The target is a YtzH-like protein from the bacterium Caldibacillus debilis. The site is a mostly helical surface that mixes charged and hydrophobic side chains, and the binder is a 115-residue nanobody.

Target sequence: MPLDHIHQMQLLKDLLEDHYSDAAGTVAEYEQIERTVKSLLADGSIDESFKAVLMDVYEYGQKGKNTNRPESHIQNHRERLAEWIGLLGQISE

Starting nanobody: QVQLQESGGGLVQAGGSLRLSCAASGSTLSEARTTWYRQAPGKQREWVATMLSDDFFVYASSVEGRFTLSRDNAKNTVYLQMNSLKPEDTAVYYCNLREGGSHYWGQGTQVTVSS

Folding the sequences together gives this model.
């Protein structure tokens, strides 16, 4: 059992929780989201349905990194952030 | 306005190779998520592979190591190189483009792998 997956999933969950609580994310935070998702997706043992979720989170980070309206980016994703956080909590337990 | 055209399908023996193409017009592939799906008769559509960026690709476990994504930006075309083909790879292959929350589909290209 790769312990790195659990730690990476918890890291991702923590980053998304910070965004859910904050008014805006920083470029560095979005870059960390992208790196963490890339690491998780590089693992061939990740369930197929979870890969789909991770690809959506990757796009959230990618678009958030490049946005001119960082407060709107988080606001527009609040429901999805909550959903992603819940899914990551189930898997990392 | 956005149009996708798949090509490159055909009949091939097991162990063979094919390269599928997805050519786009009305949108730029380098700024969008491109996904290949496949559907065999009587089965649900199955995810095959996704290009998230020029250097980040994700594959279904059933094709990883055998299929490779690439893109030619000058031709606005994404490719799916399929090697070591198996009869279970037989399906209609569809290209999907996701841009701004909208999904665009091609008409599909048939791949048939004979034993």
């Amino acid at each position: 059992m790769p312990l790195d997956h659990i730690h990476q999933m918890q890291l991702l969950k923590d980053l998304l929780e910070d965004h859910y609580s904050d008014a805006a994310g920083t470029v560095a935070e979005y870059e960390q989201i992208e790196r963490t998702v890339k690491s998780l997706l590089a693992d061939g043992s990740i369930d197929e349905s979870f890969k789909a979720v991770l690809m959506d989170v990757y796009e959230y980070g990618q678009k958030g990194k490049n946005t001119n309206r960082p407060e709107s980016h988080i606001q527009n994703h609040r429901e999805r952030l909550a959903e992603w956080i819940g899914l990551l909590g189930q898997i990392s337990e | 306005q956005v149009q996708l055209q798949e090509s490159g399908g055909g009949l091939v023996q097991a162990g063979g190779s094919l390269r599928l193409s997805c050519a786009a017009s009305g949108s730029t592939l380098s700024e969008a998520r491109t996904t290949w799906y496949r559907q065999a008769p009587g089965k649900q559509r199955e995810w095959v592979a996704t290009m998230l960026s020029d250097d980040f690709f994700v594959y279904a476990s059933s094709v990883e190591g055998r299929f490779t994504l690439s893109r030619d930006n000058a031709k606005n075309t994404v490719y799916l190189q399929m090697n070591s083909l198996k009869p279970e790879d037989t399906a209609v292959y569809y290209c999907n483009l996701r841009e701004g929350g909208s999904h665009y589909w091609g008409q599909g290209t048939q791949v048939t792998v004979s034993s």

Numbering runs sequentially along each chain rather than following an antibody scheme. Every structure and binding verdict here is computed, and none is measured. Each candidate is compared with the reference, the best design up to that point.

## Candidate 1: position 33

Changing the binder's arginine 33 to histidine, in CDR1, sharply decreases predicted affinity. Arg33 lies against the target's Met55 and forms salt bridges with Asp56 and Glu59. With histidine, the model finds no reliable binding arrangement, probably because this shorter, mostly neutral side chain cannot serve those acids.

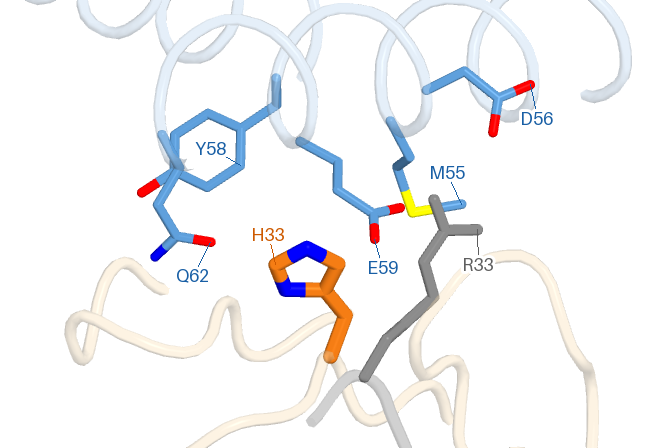
Arginine 33 to histidine near Met55, Asp56 and Glu59, with the old side chain gray, the new one orange and target residues blue. In every panel, a dashed line is a polar contact in that particular model; only those that persist from model to model count as bonds in the text.

## Candidate 2: position 54

Replacing aspartate 54 with glutamate in CDR2 leaves the prediction about level. The charge is the same, and neither side chain keeps a steady hold on the target.

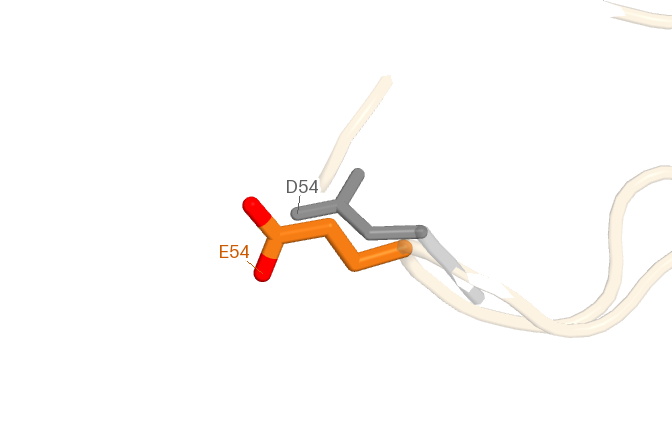
Aspartate 54 to glutamate, with no target residue close enough to draw.

## Candidate 3: position 58

Valine 58 to serine, in CDR2, is strongly disfavored by the calculation. Valine rests on the target's Leu41 and Met55, while the serine version cannot be placed with confidence. A small hydroxyl side chain is likely a poor cover for that greasy patch.

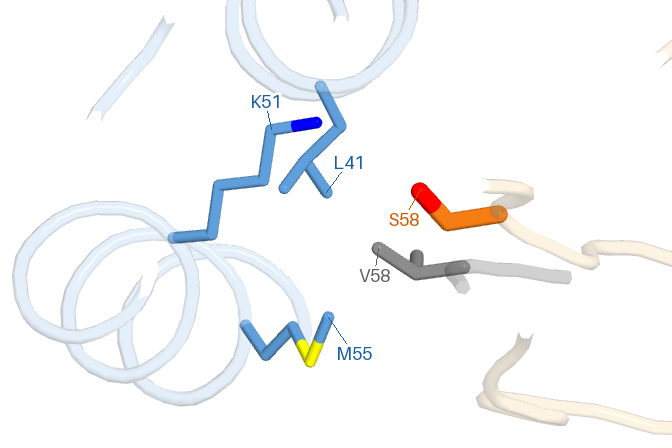
Valine 58 to serine, beside the target's Leu41, Lys51 and Met55.

## Candidate 4: position 55

With CDR2's aspartate 55 changed to phenylalanine, the binder comes out behind in the prediction. The aspartate only grazes the target's Lys38, yet the docking becomes uncertain without it. So faint a contact does not readily explain the loss.

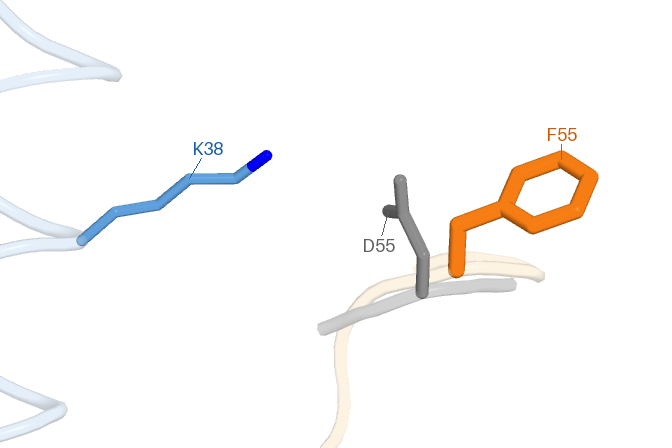
Aspartate 55 to phenylalanine, near the target's Lys38.

## Candidate 5: position 52

Leucine 52 to isoleucine, in CDR2, makes the nanobody much less likely to bind, by the model. Leucine nestles against the target's Met55 and Tyr58, but isoleucine yields no dependable complex. The two are isomers, so shape is the likely problem: isoleucine branches right beside the backbone.

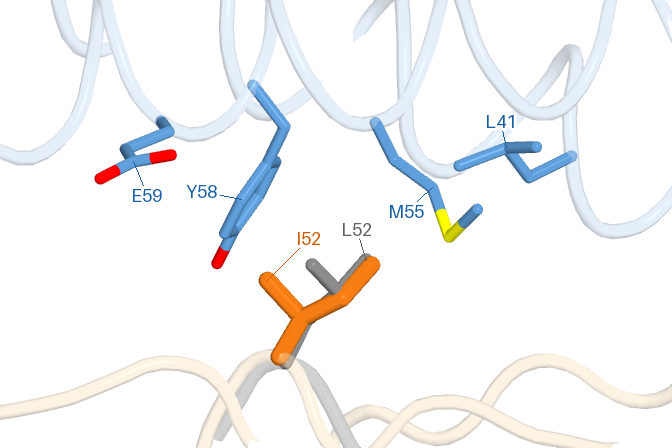
Leucine 52 to isoleucine, among the target's Leu41, Met55, Tyr58 and Glu59.

## Candidate 6: positions 33, 53, 58 and 98

This candidate combines arginine 33 to asparagine, serine 53 to asparagine, valine 58 to leucine and arginine 98 to serine, and scores far below the reference. No trustworthy arrangement emerges. Arg98, in CDR3, shares the target's Asp56 with Arg33, so that acid loses both salt-bridge partners. This is a plausible cause, although the CDR2 changes at Val58 and at Ser53, which brushes the target's Tyr58 and Gln62, may contribute.

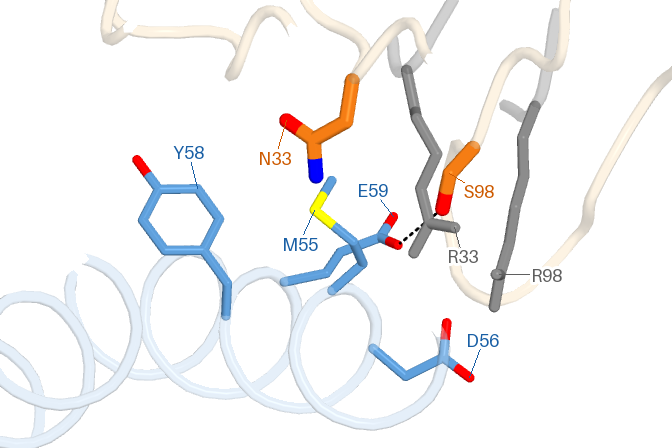
Arginine 33 to asparagine and arginine 98 to serine, near the target's Met55, Asp56, Tyr58 and Glu59.

## Candidate 7: position 33

Predicted affinity decreases when arginine 33 becomes lysine. The positive charge survives, but the binding geometry is no longer well defined. Arginine's broad guanidinium group may bridge the target's Asp56 and Glu59 in a way a single amine cannot.

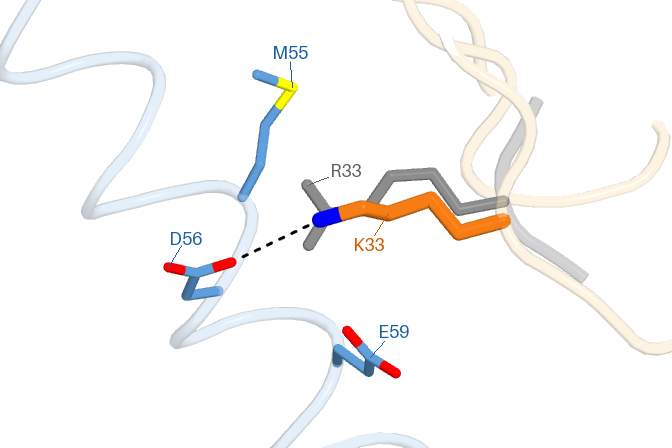
Arginine 33 to lysine, facing the target's Met55, Asp56 and Glu59.

## Candidate 8: position 50

Threonine 50 to valine, in CDR2, makes little difference to the calculation. These similarly shaped residues both touch the target's Met55, suggesting the hydroxyl is dispensable. The binder's Arg98 gains a salt bridge to Glu59 without evident benefit.

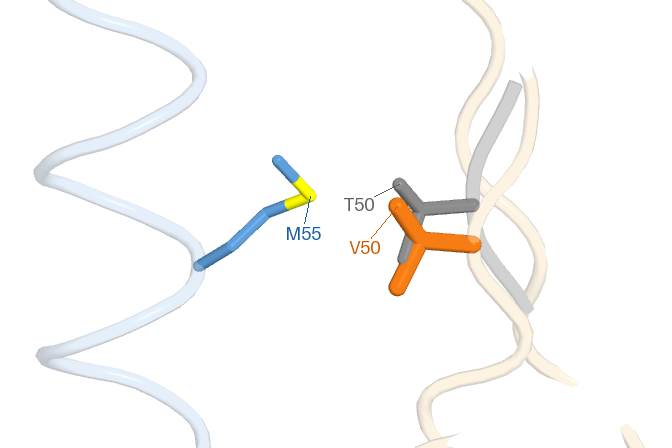
Threonine 50 to valine, next to the target's Met55.

## Candidate 9: position 55

Aspartate 55 to tyrosine is disfavored by the calculation. As with phenylalanine, a light touch on the target's Lys38 gives way to uncertain docking. A bulky ring may disturb the CDR2 loop, though the contacts do not show this.

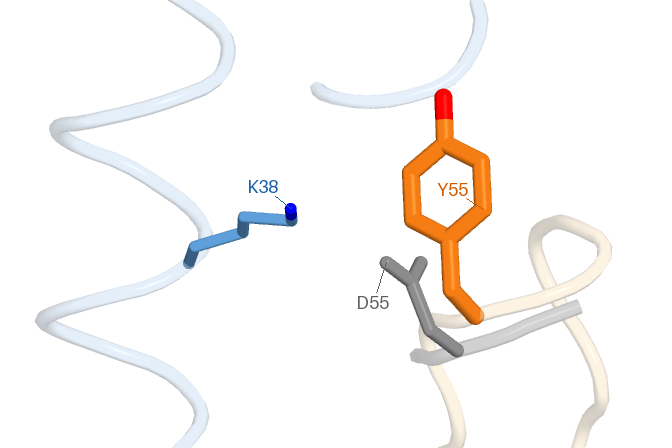
Aspartate 55 to tyrosine, near the target's Lys38.

## Candidate 10: positions 52 and 53

Leucine 52 to methionine, together with serine 53 to histidine, scores about even with the reference. Met52 keeps the target's Met55 and Tyr58 and reaches Glu59, while His53 hydrogen-bonds to Gln62. The binder's Asp54 also bonds to Tyr58 and Gln62, but its Ser61 loses a hydrogen bond to Glu48. The added contacts bring no net gain, and the reference stays.

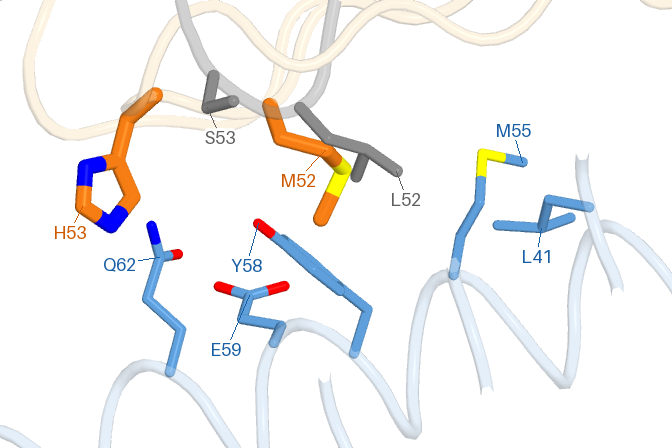
Leucine 52 to methionine and serine 53 to histidine, with the target's Met55, Tyr58, Glu59 and Gln62.

## Candidate 11: position 52

Leucine 52 to phenylalanine increases predicted affinity and gives a new reference. The ring meets the same target residues, Met55 and Tyr58, and presumably fills the space against them better. Nearby, the binder's Ser53 gains a hydrogen bond to Gln62 and its Asp54 one to Tyr58. The gain comes despite Asp54 approaching the like-charged Glu34 and the binder's Ser61 losing its backbone bond to Glu48.

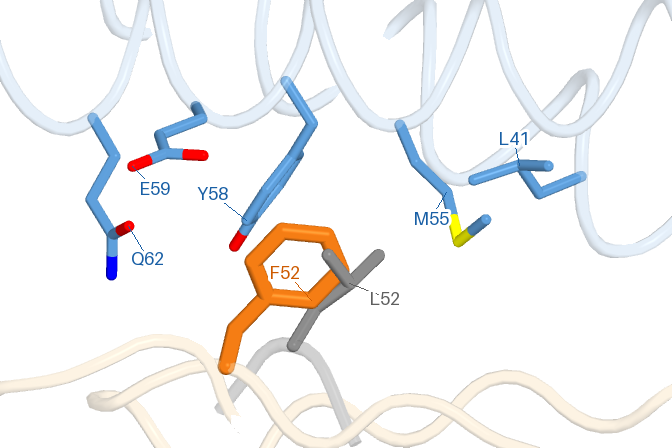
Leucine 52 to phenylalanine, among the target's Leu41, Met55, Tyr58 and Glu59.

## Candidate 12: positions 55, 56, 57 and 102

Aspartate 55 to glycine, phenylalanine 56 to threonine, phenylalanine 57 to lysine and serine 102 to arginine together leave predicted affinity essentially unchanged. Of these positions, only 56, in CDR2, steadily engages the target. Phenylalanine there lies on Lys38, Leu41 and Tyr58; threonine gives up Leu41 but hydrogen-bonds to Tyr58. The framework's Trp47 picks up Leu41, while the binder's Val58 slips off the target's Met55. The trades appear to cancel, and none is kept.

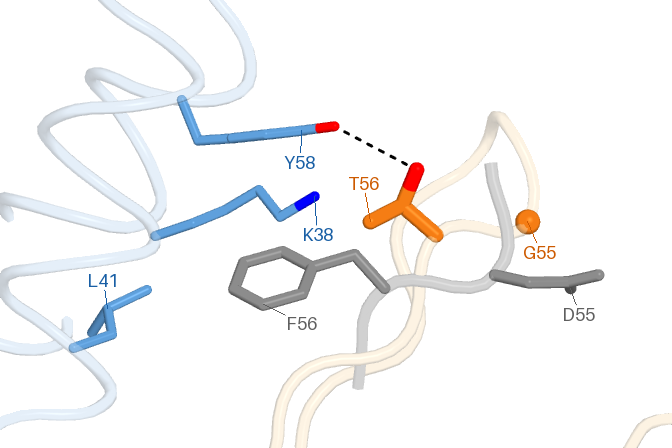
Phenylalanine 56 to threonine and aspartate 55 to glycine, near the target's Lys38, Leu41 and Tyr58.

## Candidate 13: positions 56 and 58

Pairing phenylalanine 56 to threonine with valine 58 to methionine comes out ahead in the prediction, and both replacements join the reference. Thr56 hydrogen-bonds to the target's Tyr58 and sits against it. Met58 trades valine's partners, Leu41 and Met55, for Lys38 and Tyr58, perhaps using room the phenylalanine vacates.

The nanobody also shifts. Its Arg33 leans on Glu59 and its framework Gln44 and Glu46 meet Glu48, while its Ser53 and Ser61 lose hydrogen bonds. Neither replacement is tested alone, so the credit belongs to the pair.

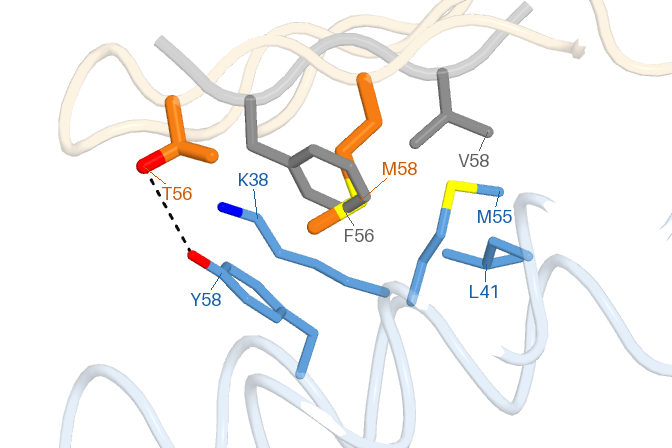
Phenylalanine 56 to threonine and valine 58 to methionine, with the target's Lys38, Leu41, Met55 and Tyr58.

## Candidate 14: positions 29, 101, 102 and 103

With leucine 29 to isoleucine in CDR1, plus glycine 101 to tyrosine, serine 102 to arginine and histidine 103 to aspartate in CDR3, the binder is more likely to bind, by the model. All four are carried forward. Where glycine makes no lasting contact, Tyr101 lies against the target's Asp56, His77 and Arg80 and hydrogen-bonds to His77. The other three positions have no steady partner before or after, making the tyrosine the likeliest contributor, though it is not tested separately.

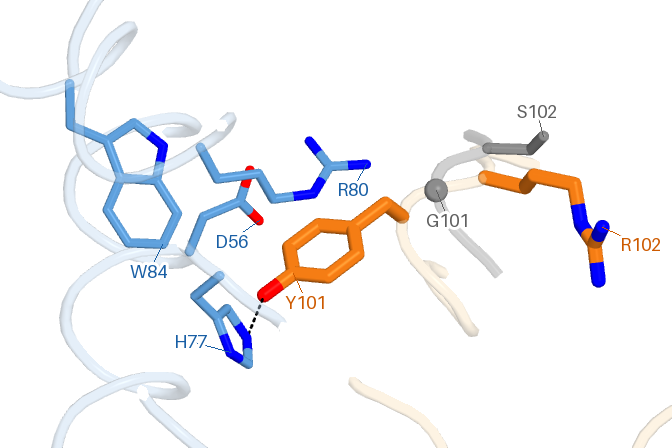
Glycine 101 to tyrosine and serine 102 to arginine, near the target's Asp56, His77, Arg80 and Trp84.

## Candidate 15: position 52

Phenylalanine 52 to tryptophan scores below the reference. The larger ring keeps the target's Met55 and Tyr58 but loses Glu59, and the binder's Arg33 stops leaning on Glu59 too. New contacts, from Arg33 to the target's Met55 backbone and from the binder's Met58 to Leu41, do not compensate. Tryptophan may be too large here.

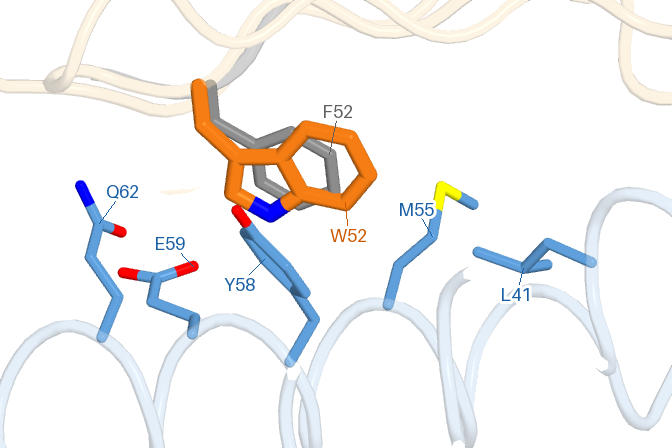
Phenylalanine 52 to tryptophan, among the target's Met55, Tyr58, Glu59 and Gln62.

## Candidate 16: position 57

The calculation is indifferent to phenylalanine 57 to lysine, in CDR2. Neither side chain settles on the target, and although the binder's Ser53 regains its hydrogen bond to Gln62, the reference stands.

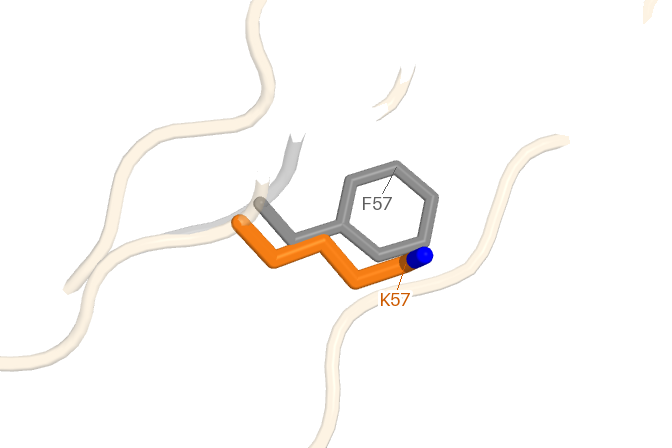
Phenylalanine 57 to lysine, with no target residue near enough to show.

## Candidate 17: positions 33, 35, 50 and 98

Arginine 33 to serine, threonine 35 to isoleucine, threonine 50 to serine and arginine 98 to asparagine together fall far behind in the prediction. The model cannot settle on a complex. Losing both arginines again removes their salt bridges to the target's acids, a likely cause. Thr50 and, marginally, CDR1's Thr35 touch the target's Met55, so their replacements may matter too.

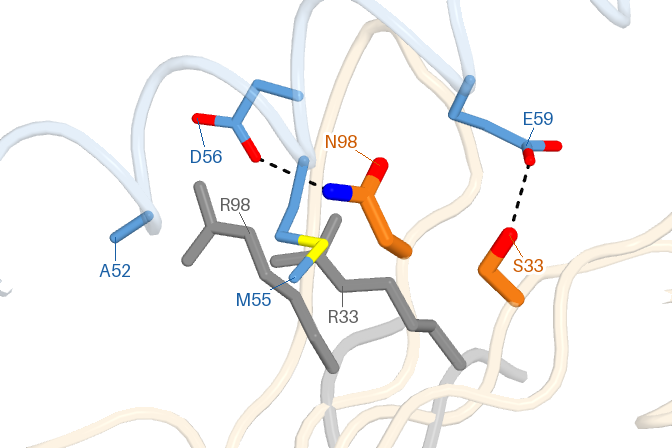
Arginine 33 to serine and arginine 98 to asparagine, near the target's Ala52, Met55, Asp56 and Glu59.

## What the predictions favor

The best design is candidate 14, which carries Ile29, Phe52, Thr56, Met58, Tyr101, Arg102 and Asp103. It has a confidently modelled interface and is predicted to bind far better than the start.

Its sequence: QVQLQESGGGLVQAGGSLRLSCAASGSTISEARTTWYRQAPGKQREWVATMFSDDTFMYASSVEGRFTLSRDNAKNTVYLQMNSLKPEDTAVYYCNLREGYRDYWGQGTQVTVSS

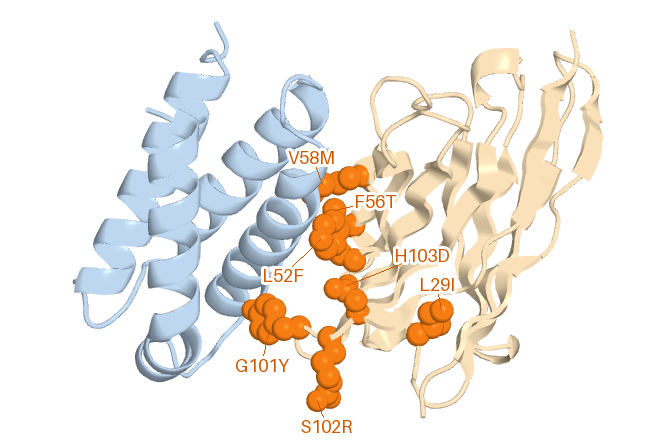
The final complex, with the target pale blue, the binder pale orange and side chains that differ from the start as orange spheres.

The predictions favor nonpolar cover for the target's Met55, supplied by the binder's Trp47, Thr50 and Phe52, with Trp47 also reaching Leu41. Phenylalanine is the best fit tried at binder position 52. The target's Tyr58 is well served by that ring plus a small hydrogen-bonding residue at 56 paired with methionine at 58.

The target's Asp56 and Glu59 call for arginine at binder position 33. Arg98 adds a salt bridge to Asp56, though it sits near the target's like-charged Arg80 and is never replaced alone. Tyrosine at 101 appears to extend the interface usefully to His77 and Arg80.

On the binder, the calculations argue against histidine or lysine at 33, removing both arginines, isoleucine or tryptophan at 52, phenylalanine or tyrosine at 55, and serine at 58.